The target is elongation factor 1-beta of the archaeon Thermococcus kodakarensis, a nucleotide exchange factor in protein synthesis. Its site combines a stretch of beta strands with the neighbouring loops and both ends of the chain.

Target sequence: MSDYNLVGVIKVMPTDPDVNLDELEEKLKAVIPEKYGLAKVEREPIAFGLVALKFYVLGRDEEGYSFDEVADIFRQVENVESAEVETVSRI

The starting binder is an antibody Fv: VH: EVQLVESGGGLVQPGGSLRLSCATSGFTFSNERESWVRQAPGKGLVWIGEVIEFFDLINYTPSLKDQFTISRDNAKNTLYLQMNSLRAEDTAVYYCTRSTVENLDEPEEVDNYWGQGTLVTVSS VL: DIQMTQSPSSLSASVGDRVTITCRASQDIGDYLNWYQQKPGKAPKLLIYYADNLESGVPSRFSGSGSGTDFTFTISSLQPEDIATYYCQQVYGSSKTFGQGTKLEIK

Backbone model:
């Protein structure tokens, strides 16, 4: 199904300021399960050169979709310090 | 004071194109959807599509997607509807409307605002 | 696309009557259904959001109920100013389809 009605914002913190954000972003896009969509990725400066990546992941309000599942997958990727679901909105 | 003002309606020949505008004012920039809805004379409401600027999302009624394009100019706070290959059945009053996007983490009331509508007549 | 079917298409009732309009969705939409009132020559006005929540400033004679596929809109005691066409709209899917409308007239 590609008719999405939820968006989850997953905030990813890199392990340090020297992490290549372009490479990390591409790695994270590649591990999102195919059933989800991706609306956009934003970069949020935090402090001391550290920049968070915010993934706006698309899903459905039904069994088999979980933004926590995607956050868990993101946590397993190299150079990810943390990945948390920040907000969920109905679209 | 919240305002939505449609413009750009008028008479157009079959096969023609027209761009409608919806100027918005009185809103703080928030997580809301902006939508186009049409109503043919004496008929019901037909949802065309929406933009949710915060998420960079645009959704359409699937059968209308090939004919209509929704866009937004954030500097001008203006929503657009580009209509192509117009036919007689596209004759309608076109409304823009703005509504709250539900944030499941924060309770909020739904706000909903409509413009006055602009008439598009497709006729030779 | 989620199809929304309203019943009846039109009705006529007397002042003080209880009026009931139904809306059926082609699939389970939870409680993500809105009700609108449209008076002649005017833009629609939201009355009820998410099946049963009354919009601010809307008289308490209006109510909604239901979840899943079957939804009901009720006017407990019909007033003369309630002459309008009423629409349901599902707001569950990415396309937000309306029902075909119910025209309400006063006898």
């Amino acid at each position: 199904m590609s008719d999405y009605n939820l968006v989850g914002v997953i905030k990813v913190m890199p392990t340090d300021p020297d992490v290549n954000l372009d490479e990390l972003e591409e790695k994270l896009k590649a591990v999102i399960p195919e059933k989800y969509g991706l609306a956009k990725v934003e970069r949020e400066p935090i402090a001391f050169g550290l920049v968070a990546l915010k993934f706006y992941v698309l899903g459905r309000d039904e069994e088999g979709y979980s933004f926590d599942e995607v956050a868990d997958i993101f946590r397993q990727v190299e150079n990810v310090e943390s990945a948390e679901v920040e907000t969920v909105s109905r679209i | 004071e919240v305002q939505l003002v449609e413009s750009g309606g008028g008479l157009v020949q079959p096969g023609g194109s027209l761009r409608l505008s919806c100027a918005t004012s009185g809103f703080t920039f928030s997580n809301e959807r902006e939508s186009w809805v049409r109503q043919a004379p004496g008929k019901g409401l037909v949802w065309i599509g929406e933009v949710i600027e915060f998420f960079d999302l645009i959704n359409y009624t699937p059968s209308l997607k090939d004919q209509f394009t929704i866009s937004r100019d954030n500097a001008k706070n203006t929503l657009y509807l580009q209509m192509n290959s117009l036919r007689a059945e596209d004759t309608a009053v076109y409304y823009c409307t703005r509504s709250t996007v539900e944030n499941l983490d924060e309770p909020e009331e739904v706000d909903n605002y409509w413009g006055q509508g602009t008439l598009v007549t497709v006729s030779s | 696309d989620i199809q929304m079917t309203q019943s009846p298409s039109s009705l006529s009732a007397s002042v003080g009557d209880r009026v009931t309009i139904t809306c059926r969705a082609s699939q389970d939409i939870g409680d993500y259904l809105n009700w609108y009132q449209q008076k002649p020559g005017k833009a629609p006005k939201l009355l009820i959001y998410y099946a049963d929540n009354l919009e601010s400033g809307v008289p308490s004679r209006f109510s909604g109920s239901g979840s899943g596929t079957d939804f009901t809109f009720t006017i407990s005691s019909l007033q003369p100013e309630d002459i309008a066409t009423y629409y349901c709209q599902q707001v569950y899917g990415s396309s937000k389809t309306f029902g075909q409308g119910t025209k309400l007239e006063i006898k």

Each chain is numbered sequentially, without an antibody numbering scheme. Binder residues carry the prefix VH or VL, and all others belong to the target. The structures here are predicted, and every binding outcome is computed from their interfaces rather than measured. Each candidate is built on, and compared with, the best design so far, called the incumbent.

## Candidate 1: VL 32 and 92

VL Tyr32, which rests against Arg90, changes to Glu, and VL Tyr92, which only brushes the target, to Phe. Bearing these substitutions, the binder is predicted to bind less strongly. The glutamate forms a salt bridge with Arg90 and a hydrogen bond to Asn5, but lies near Asp61. Repulsion there may outweigh the new bonds.

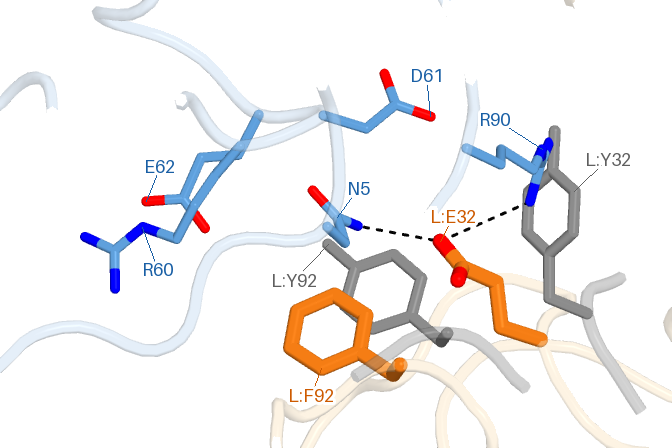
VL Tyr32 to Glu and VL Tyr92 to Phe near Asn5, Asp61 and Arg90, with old side chains gray, new ones orange and target residues blue. Dashes in these pictures mark polar contacts in a single prediction; some don't hold up in repeat predictions, and the text doesn't count them.

## Candidate 2: VH 52 and 104

VH Ile52, packed against Ile91, changes to Tyr. VH Leu104, which contacts Val88 and bonds to it backbone to backbone, changes to Glu. Predicted affinity falls sharply relative to the incumbent. The model cannot place the binder reliably, so any explanation is tentative: a bulky ring and a charge may be poor replacements for aliphatic groups at nonpolar contacts.

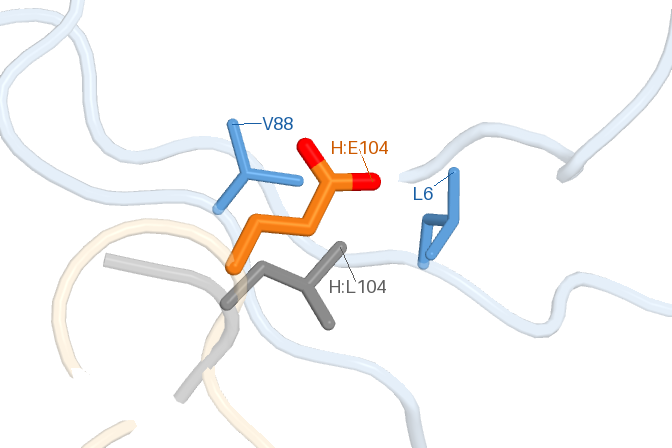
VH Leu104 to Glu, shown with Leu6 and Val88.

## Candidate 3: VH 57 and 102

VH Leu57, which touches Leu58, changes to Val. VH Glu102, which holds Arg90 by a salt bridge, packing and a backbone hydrogen bond, changes to Arg. With these in place, modelled binding is weaker than the incumbent's. The valine meets Ile91 instead, and the new arginine keeps only the backbone bond. Lost packing and a positive charge facing Arg90 are plausible costs.

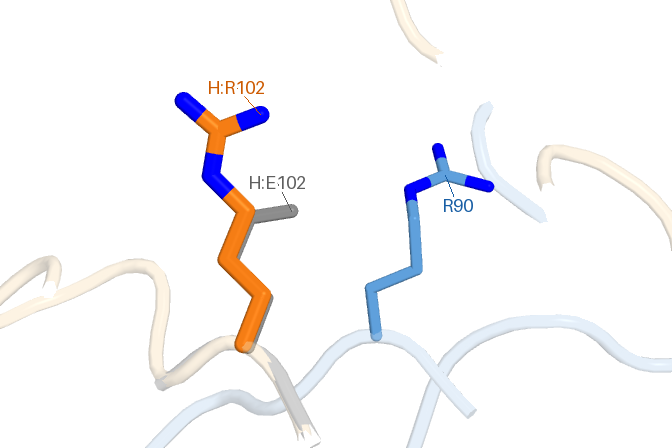
VH Glu102 to Arg, shown with Arg90.

## Candidate 4: VH 104 and VL 32

VH Leu104 changes to Gly and VL Tyr32 to Ala, removing side chains that lie against Val88 and Arg90 respectively. The binder is expected to hold the target less strongly. Its pose shifts, the glycine bonds to Ser89 instead of Val88, and the backbone bond between VH Glu102 and Arg90 disappears. The larger side chains probably help keep CDR-H3 in register with the target's last strand.

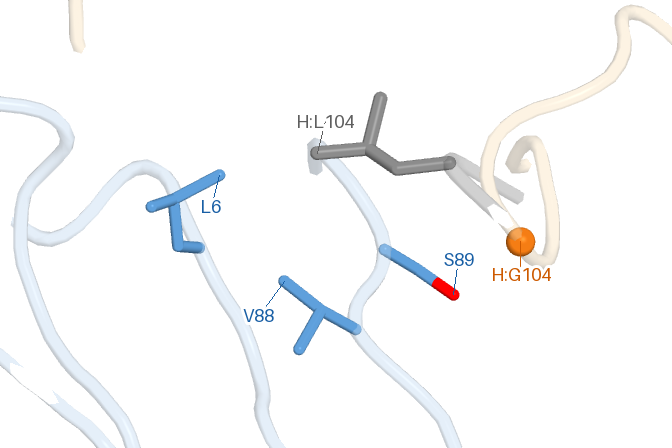
VH Leu104 to Gly, shown with Leu6, Val88 and Ser89.

## Candidate 5: VH 54 and 55

In CDR-H2, VH Phe54 changes to Ser and VH Phe55 to Leu. The first contacts Tyr56 and makes a backbone hydrogen bond to Lys40, while the second covers Val7, Tyr56, Ser89 and Ile91. Computed affinity increases, and this candidate becomes the incumbent. The serine keeps the Lys40 bond, and the leucine trades Ser89 for Ala39 while retaining the other contacts. A smaller aliphatic group may fit this hydrophobic patch better than adjacent rings, though neither change is tested alone.

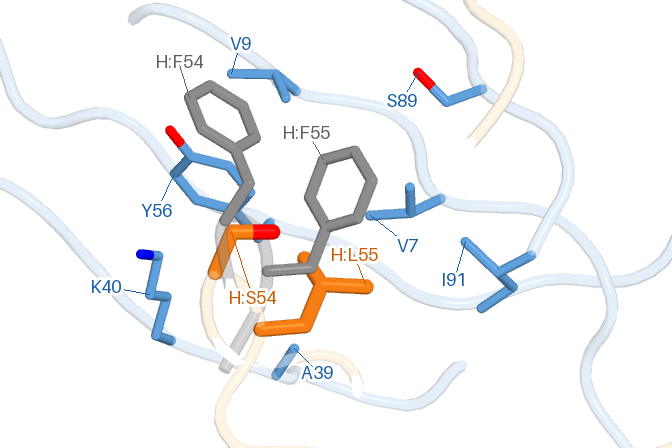
VH Phe54 to Ser and VH Phe55 to Leu, shown with Val7, Ala39, Lys40, Tyr56 and Ile91.

## Candidate 6: VH 54 and VL 94

VH Ser54, bonded to Lys40, changes to Gln, and VL Ser94, hydrogen-bonded to Asp3, changes to Arg. With both in place, predicted binding is much weaker. The glutamine keeps the Lys40 bond and reaches Tyr56, but the arginine gives up Asp3 for the backbone of Tyr4. VH Glu102 also loses its backbone bond to Arg90, suggesting that the longer side chains disturb the wider fit.

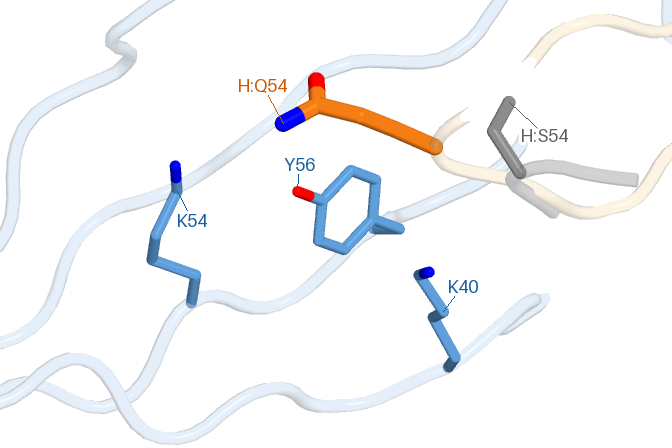
VH Ser54 to Gln, shown with Lys40, Lys54 and Tyr56.

## Candidate 7: VH 102 and 104

VH Glu102, the salt-bridge partner of Arg90, changes to Pro, and VH Leu104, lying against Val88 and Arg90, changes to Ile. So altered, the binder is predicted to bind more strongly, and it becomes the incumbent. Both positions keep their packing and backbone bonds, although the salt bridge goes, as does a bond from VH Asp105 to Val88. Proline and beta-branched isoleucine both restrict the backbone, so together they may hold CDR-H3 in a shape suited to the strand.

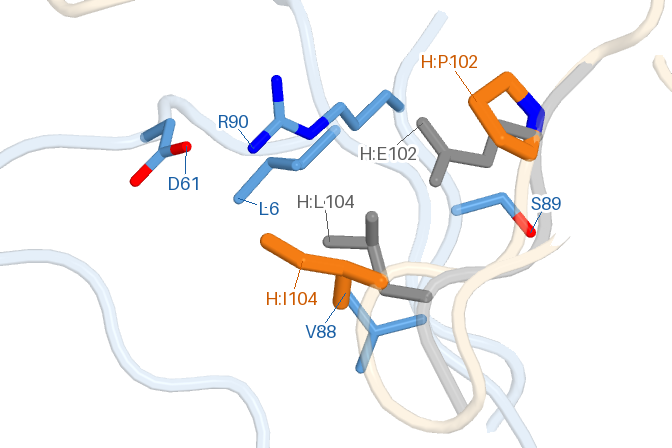
VH Glu102 to Pro and VH Leu104 to Ile, shown with Val88, Ser89 and Arg90.

## Candidate 8: VH 103 and VL 50

VH Asn103, which grazes Thr87, Val88 and Ser89, changes to Phe. VL Tyr50, which flanks Arg90, changes to Asn. Modelled affinity decreases greatly. The phenylalanine reaches Tyr56, but the new asparagine finds no lasting partner, and VH Pro102 loses its hold on Arg90. The added ring may displace CDR-H3 while the missing one leaves Arg90 less enclosed.

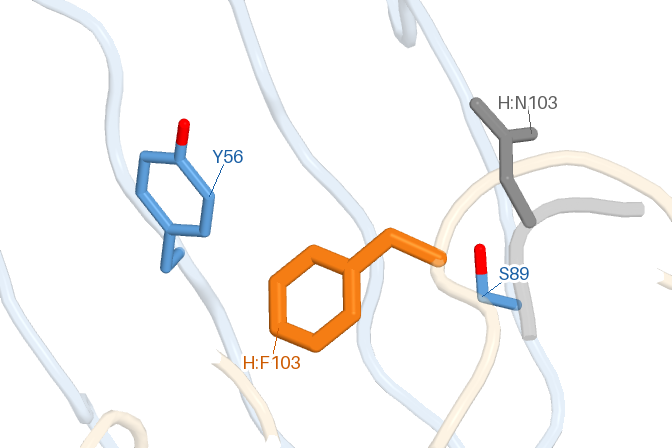
VH Asn103 to Phe near Tyr56 and Ser89, with the old binder laid onto the new pose.

## Candidate 9: VL 32 and 92

VL Tyr32 changes to Trp and VL Tyr92 to Phe. In the incumbent, the former lies against Asn5, Asp61 and Arg90 and hydrogen-bonds to Asp61, while the latter contacts Asn5 and bonds to it and to Glu62. With these changes, computed binding is about the same, and the incumbent stays. Tryptophan preserves the packing and the Asp61 bond and adds Leu6, while phenylalanine keeps only the backbone bond to Asn5. The indole NH apparently stands in for the tyrosine hydroxyl.

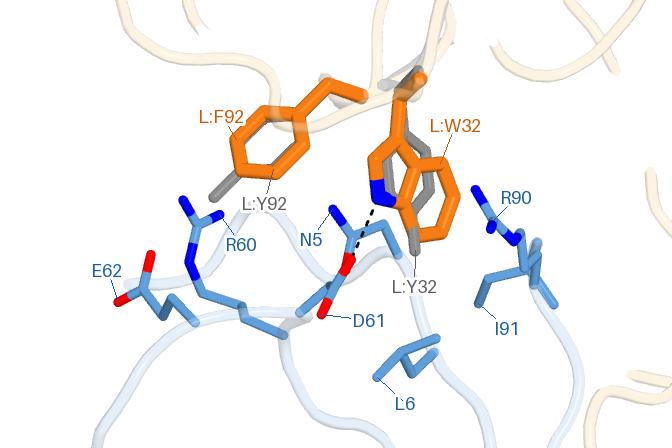
VL Tyr32 to Trp and VL Tyr92 to Phe, shown with Asn5, Leu6, Asp61, Glu62 and Arg90.

## Candidate 10: VH 33 and 103

VH Arg33, which lies against Ile91 and bonds to its backbone, changes to Met, and the lightly engaged VH Asn103 changes to Val. The binder's predicted strength is essentially unchanged, and neither change is kept. Methionine retains the packing without the bond, and valine skims the strand as asparagine does. Nonpolar contact may be the main contribution of VH 33.

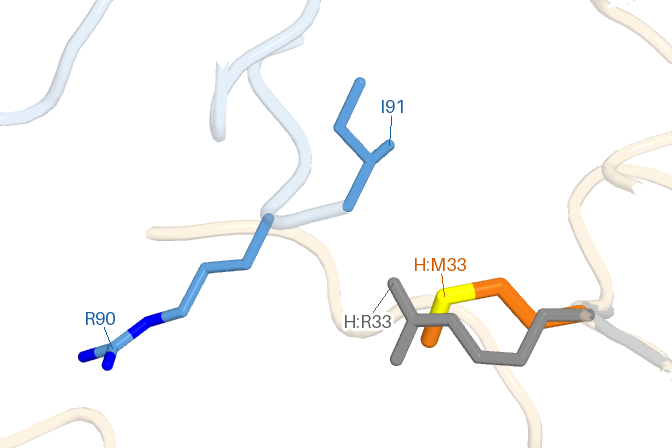
VH Arg33 to Met, shown with Arg90 and Ile91.

## Candidate 11: VH 54 and VL 94

VH Ser54 to Gln and VL Ser94 to Arg return on the present incumbent, where the serines still bond to Lys40 and Asp3. Expected affinity drops steeply. The glutamine touches Tyr56 and the arginine reaches Tyr4 and Ile91, but the bonds to both Lys40 and Asp3 are lost. Losing Asp3 is common to both tests of this pair and may be part of the cost.

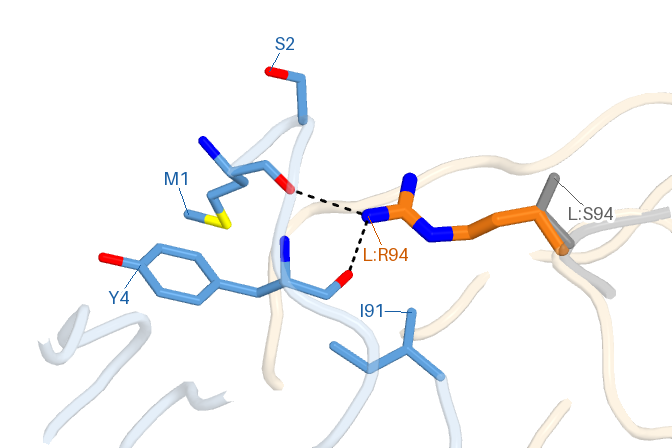
VL Ser94 to Arg near Ser2, Tyr4 and Ile91, with the old binder laid onto the new pose.

## Candidate 12: VH 56 and 103

VH Asp56, in marginal contact with Lys40, changes to Ser, and VH Asn103, beside Ser89, changes to Tyr. With this pair, modelled binding is far weaker. The tyrosine meets Val7, but the pose shifts: VH Arg33 and VH Ile52 leave Ile91, and VH Ser54 releases Lys40. As in candidate 8, a ring at VH 103 seems to fit only by disrupting other contacts.

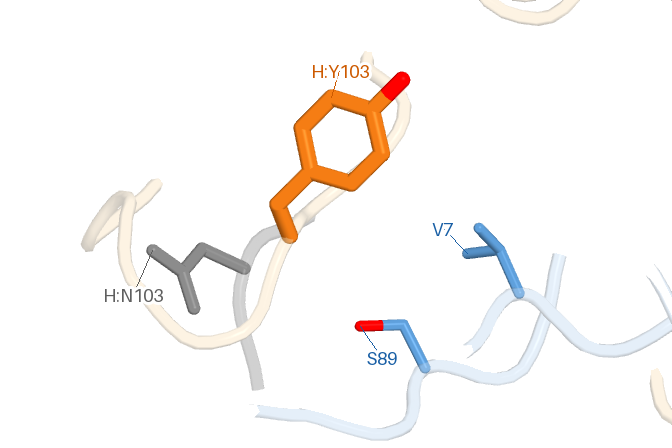
VH Asn103 to Tyr near Val7 and Ser89, with the old binder laid onto the new pose.

## Candidate 13: VH 54 and 103

VH Ser54, with its backbone bond to Lys40, changes to Asp, and VH Asn103, at the edge of the last strand, changes to Thr. The binder is predicted to bind about as strongly, so the incumbent remains. Aspartate keeps the bond but forms no salt bridge with Lys40, and threonine makes only glancing contact. Both positions appear tolerant of compact side chains.

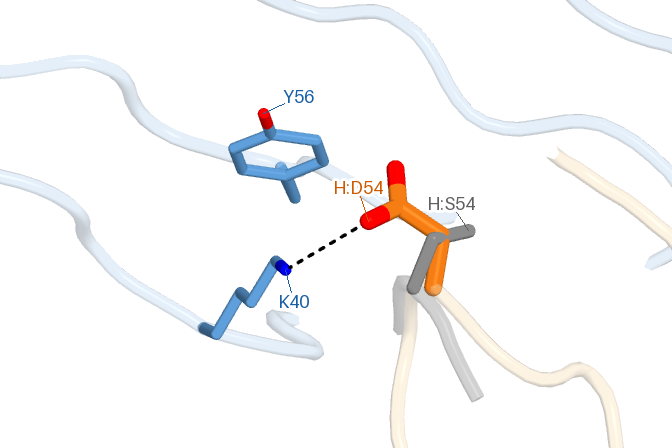
VH Ser54 to Asp, shown with Lys40 and Tyr56.

## Candidate 14: VL 32 and 93

VL Tyr32, which spans Asn5, Asp61 and Arg90, changes to Lys, and VL Gly93, barely reaching Asp3, changes to Thr. Computed affinity decreases markedly. Threonine gains contact with Asp3, but lysine abandons Asn5 and Asp61 and brings its charge close to Arg90, whose salt bridge with VL Asp31 breaks. Lying between oppositely charged residues, VL 32 seems ill suited to either charge.

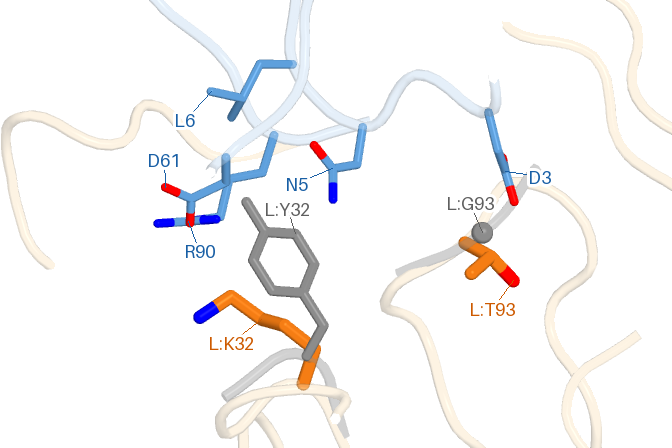
VL Tyr32 to Lys and VL Gly93 to Thr, shown with Asp3, Asn5, Asp61 and Arg90.

## Candidate 15: VH 57 and VL 96

VH Leu57 changes to Phe and VL Lys96 to Val; both original residues only brush Ile91. With these substitutions, predicted binding is weaker. The phenylalanine settles against Ile91, while VH Leu55 loses that contact and the valine has no consistent partner. The ring may merely displace a better-placed neighbour.

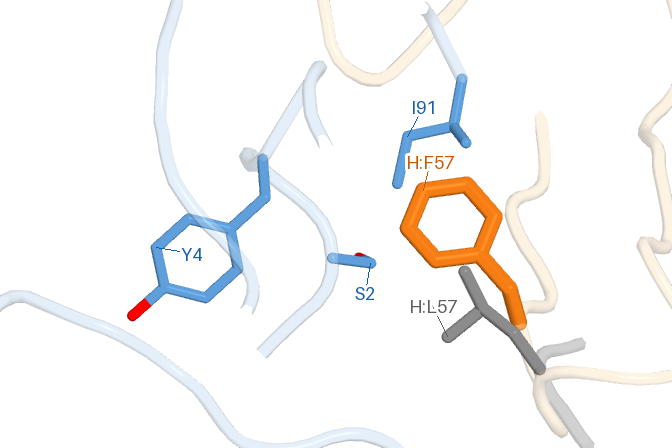
VH Leu57 to Phe, shown with Ser2, Tyr4 and Ile91.

## Candidate 16: VL 32 and 92

VL Tyr32 and VL Tyr92, hydrogen-bonded to Asp61 and Glu62 respectively, both change to Phe. The binder is expected to bind much less strongly. The rings still pack, but both bonds vanish, and VH Leu55 leaves Ile91. Candidate 9 differs only in having Trp at VL 32 and holds level, so the loss traces to that position, most likely to the missing donor for Asp61.

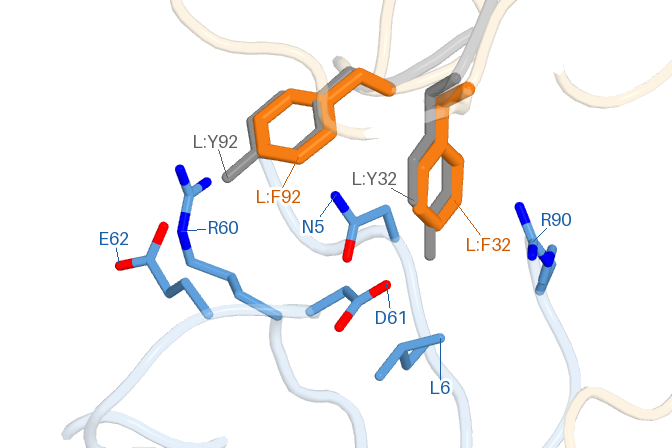
VL Tyr32 to Phe and VL Tyr92 to Phe, shown with Asn5, Arg60, Asp61, Glu62 and Arg90.

## Candidate 17: VH 52 and VL 94

VH Ile52, resting on Ile91, changes to Asp, and VL Ser94, bonded to Asp3, changes to Asn. Modelled affinity falls substantially. The asparagine lies against Asp3 and bonds to the backbone of Ser2, but the aspartate makes no stable contact, and VH Pro102 stops packing against Arg90. Replacing a hydrophobic partner of Ile91 with a charge is the likelier cause.

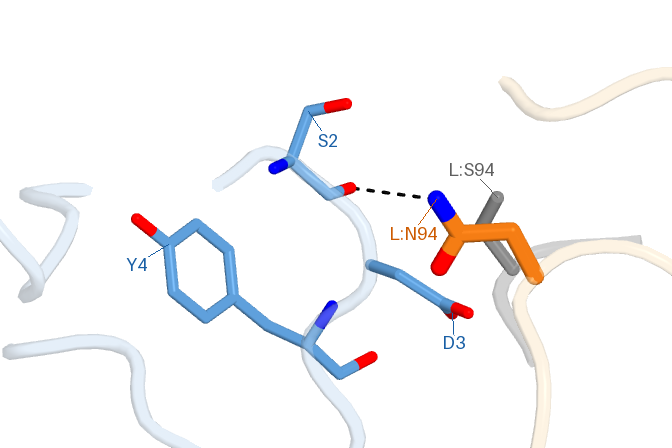
VL Ser94 to Asn, shown with Ser2, Asp3 and Tyr4.

## Candidate 18: VL 92 and 94

VL Tyr92, which engages Asn5 and Glu62, changes to Gly, and VL Ser94, the partner of Asp3, changes to Asn. With these in place, predicted binding is stronger, and the candidate becomes the incumbent. The glycine backbone bonds to Asn5 and Arg60, and the asparagine bonds to the backbones of Ser2 and Tyr4 while keeping a backbone bond to Asp3. VL Tyr32 gains a bond to Asn5, and VH Asp56 a salt bridge with Lys40. Removing the ring may let CDR-L3 lie closer to the target's N-terminal segment, although the two changes share the credit.

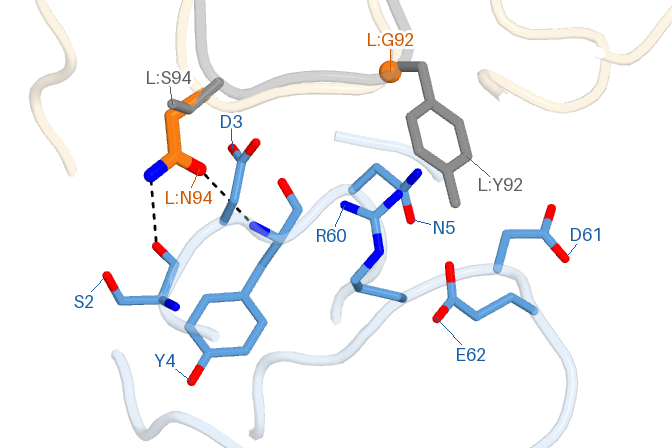
VL Tyr92 to Gly and VL Ser94 to Asn, shown with Ser2, Asp3, Tyr4, Asn5 and Arg60.

## What the target favors

The best design overall is candidate 18, which also carries the changes of candidates 5 and 7. Its interface is modelled with confidence, and it is predicted to bind far more strongly than the starting Fv.

Final sequence: VH: EVQLVESGGGLVQPGGSLRLSCATSGFTFSNERESWVRQAPGKGLVWIGEVIESLDLINYTPSLKDQFTISRDNAKNTLYLQMNSLRAEDTAVYYCTRSTVPNIDEPEEVDNYWGQGTLVTVSS VL: DIQMTQSPSSLSASVGDRVTITCRASQDIGDYLNWYQQKPGKAPKLLIYYADNLESGVPSRFSGSGSGTDFTFTISSLQPEDIATYYCQQVGGNSKTFGQGTKLEIK

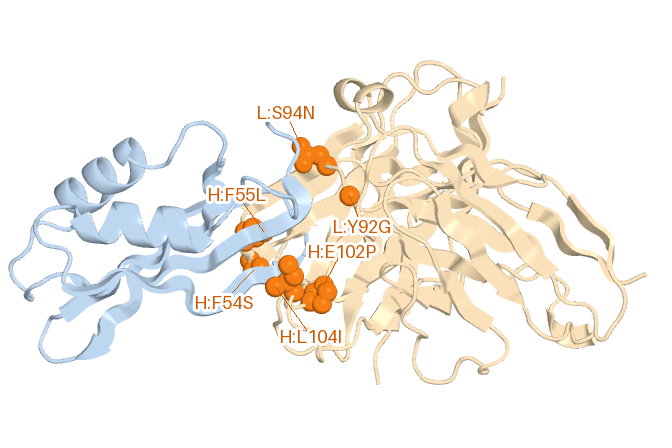
The final complex, with the target pale blue, the binder pale orange and side chains that differ from the start as orange spheres.

The predictions favor a binder that grips the target's C-terminal end through both backbone bonds and nonpolar packing. VH Pro102 and VH Ile104 pair with Arg90 and Val88, with a compact residue such as Asn, Val or Thr between them. VH Ile52, VH Leu55 and the long side chain of VH Arg33 surround Ile91, and the leucine also covers Val7 and Tyr56. Nearby, Lys40 takes a backbone bond from a small residue at VH 54 and a salt bridge from VH Asp56.

On the light chain, the models prefer an aromatic hydrogen-bond donor, Tyr or Trp, at VL 32 between Asp61 and Arg90, with VL Tyr50 and VL Asp31 also attending Arg90. VL Gly92 and VL Asn94 together suit the segment from Ser2 to Asn5.

The substitutions to avoid, mostly judged in pairs, are a charge, Ala or Phe at VL 32, a ring at VH 103, Tyr or Asp at VH 52, Gly or Glu at VH 104, Arg at VH 102, and Gln at VH 54 combined with Arg at VL 94. In these predictions, a new contact seldom pays when it displaces the backbone bonds and packing already in place.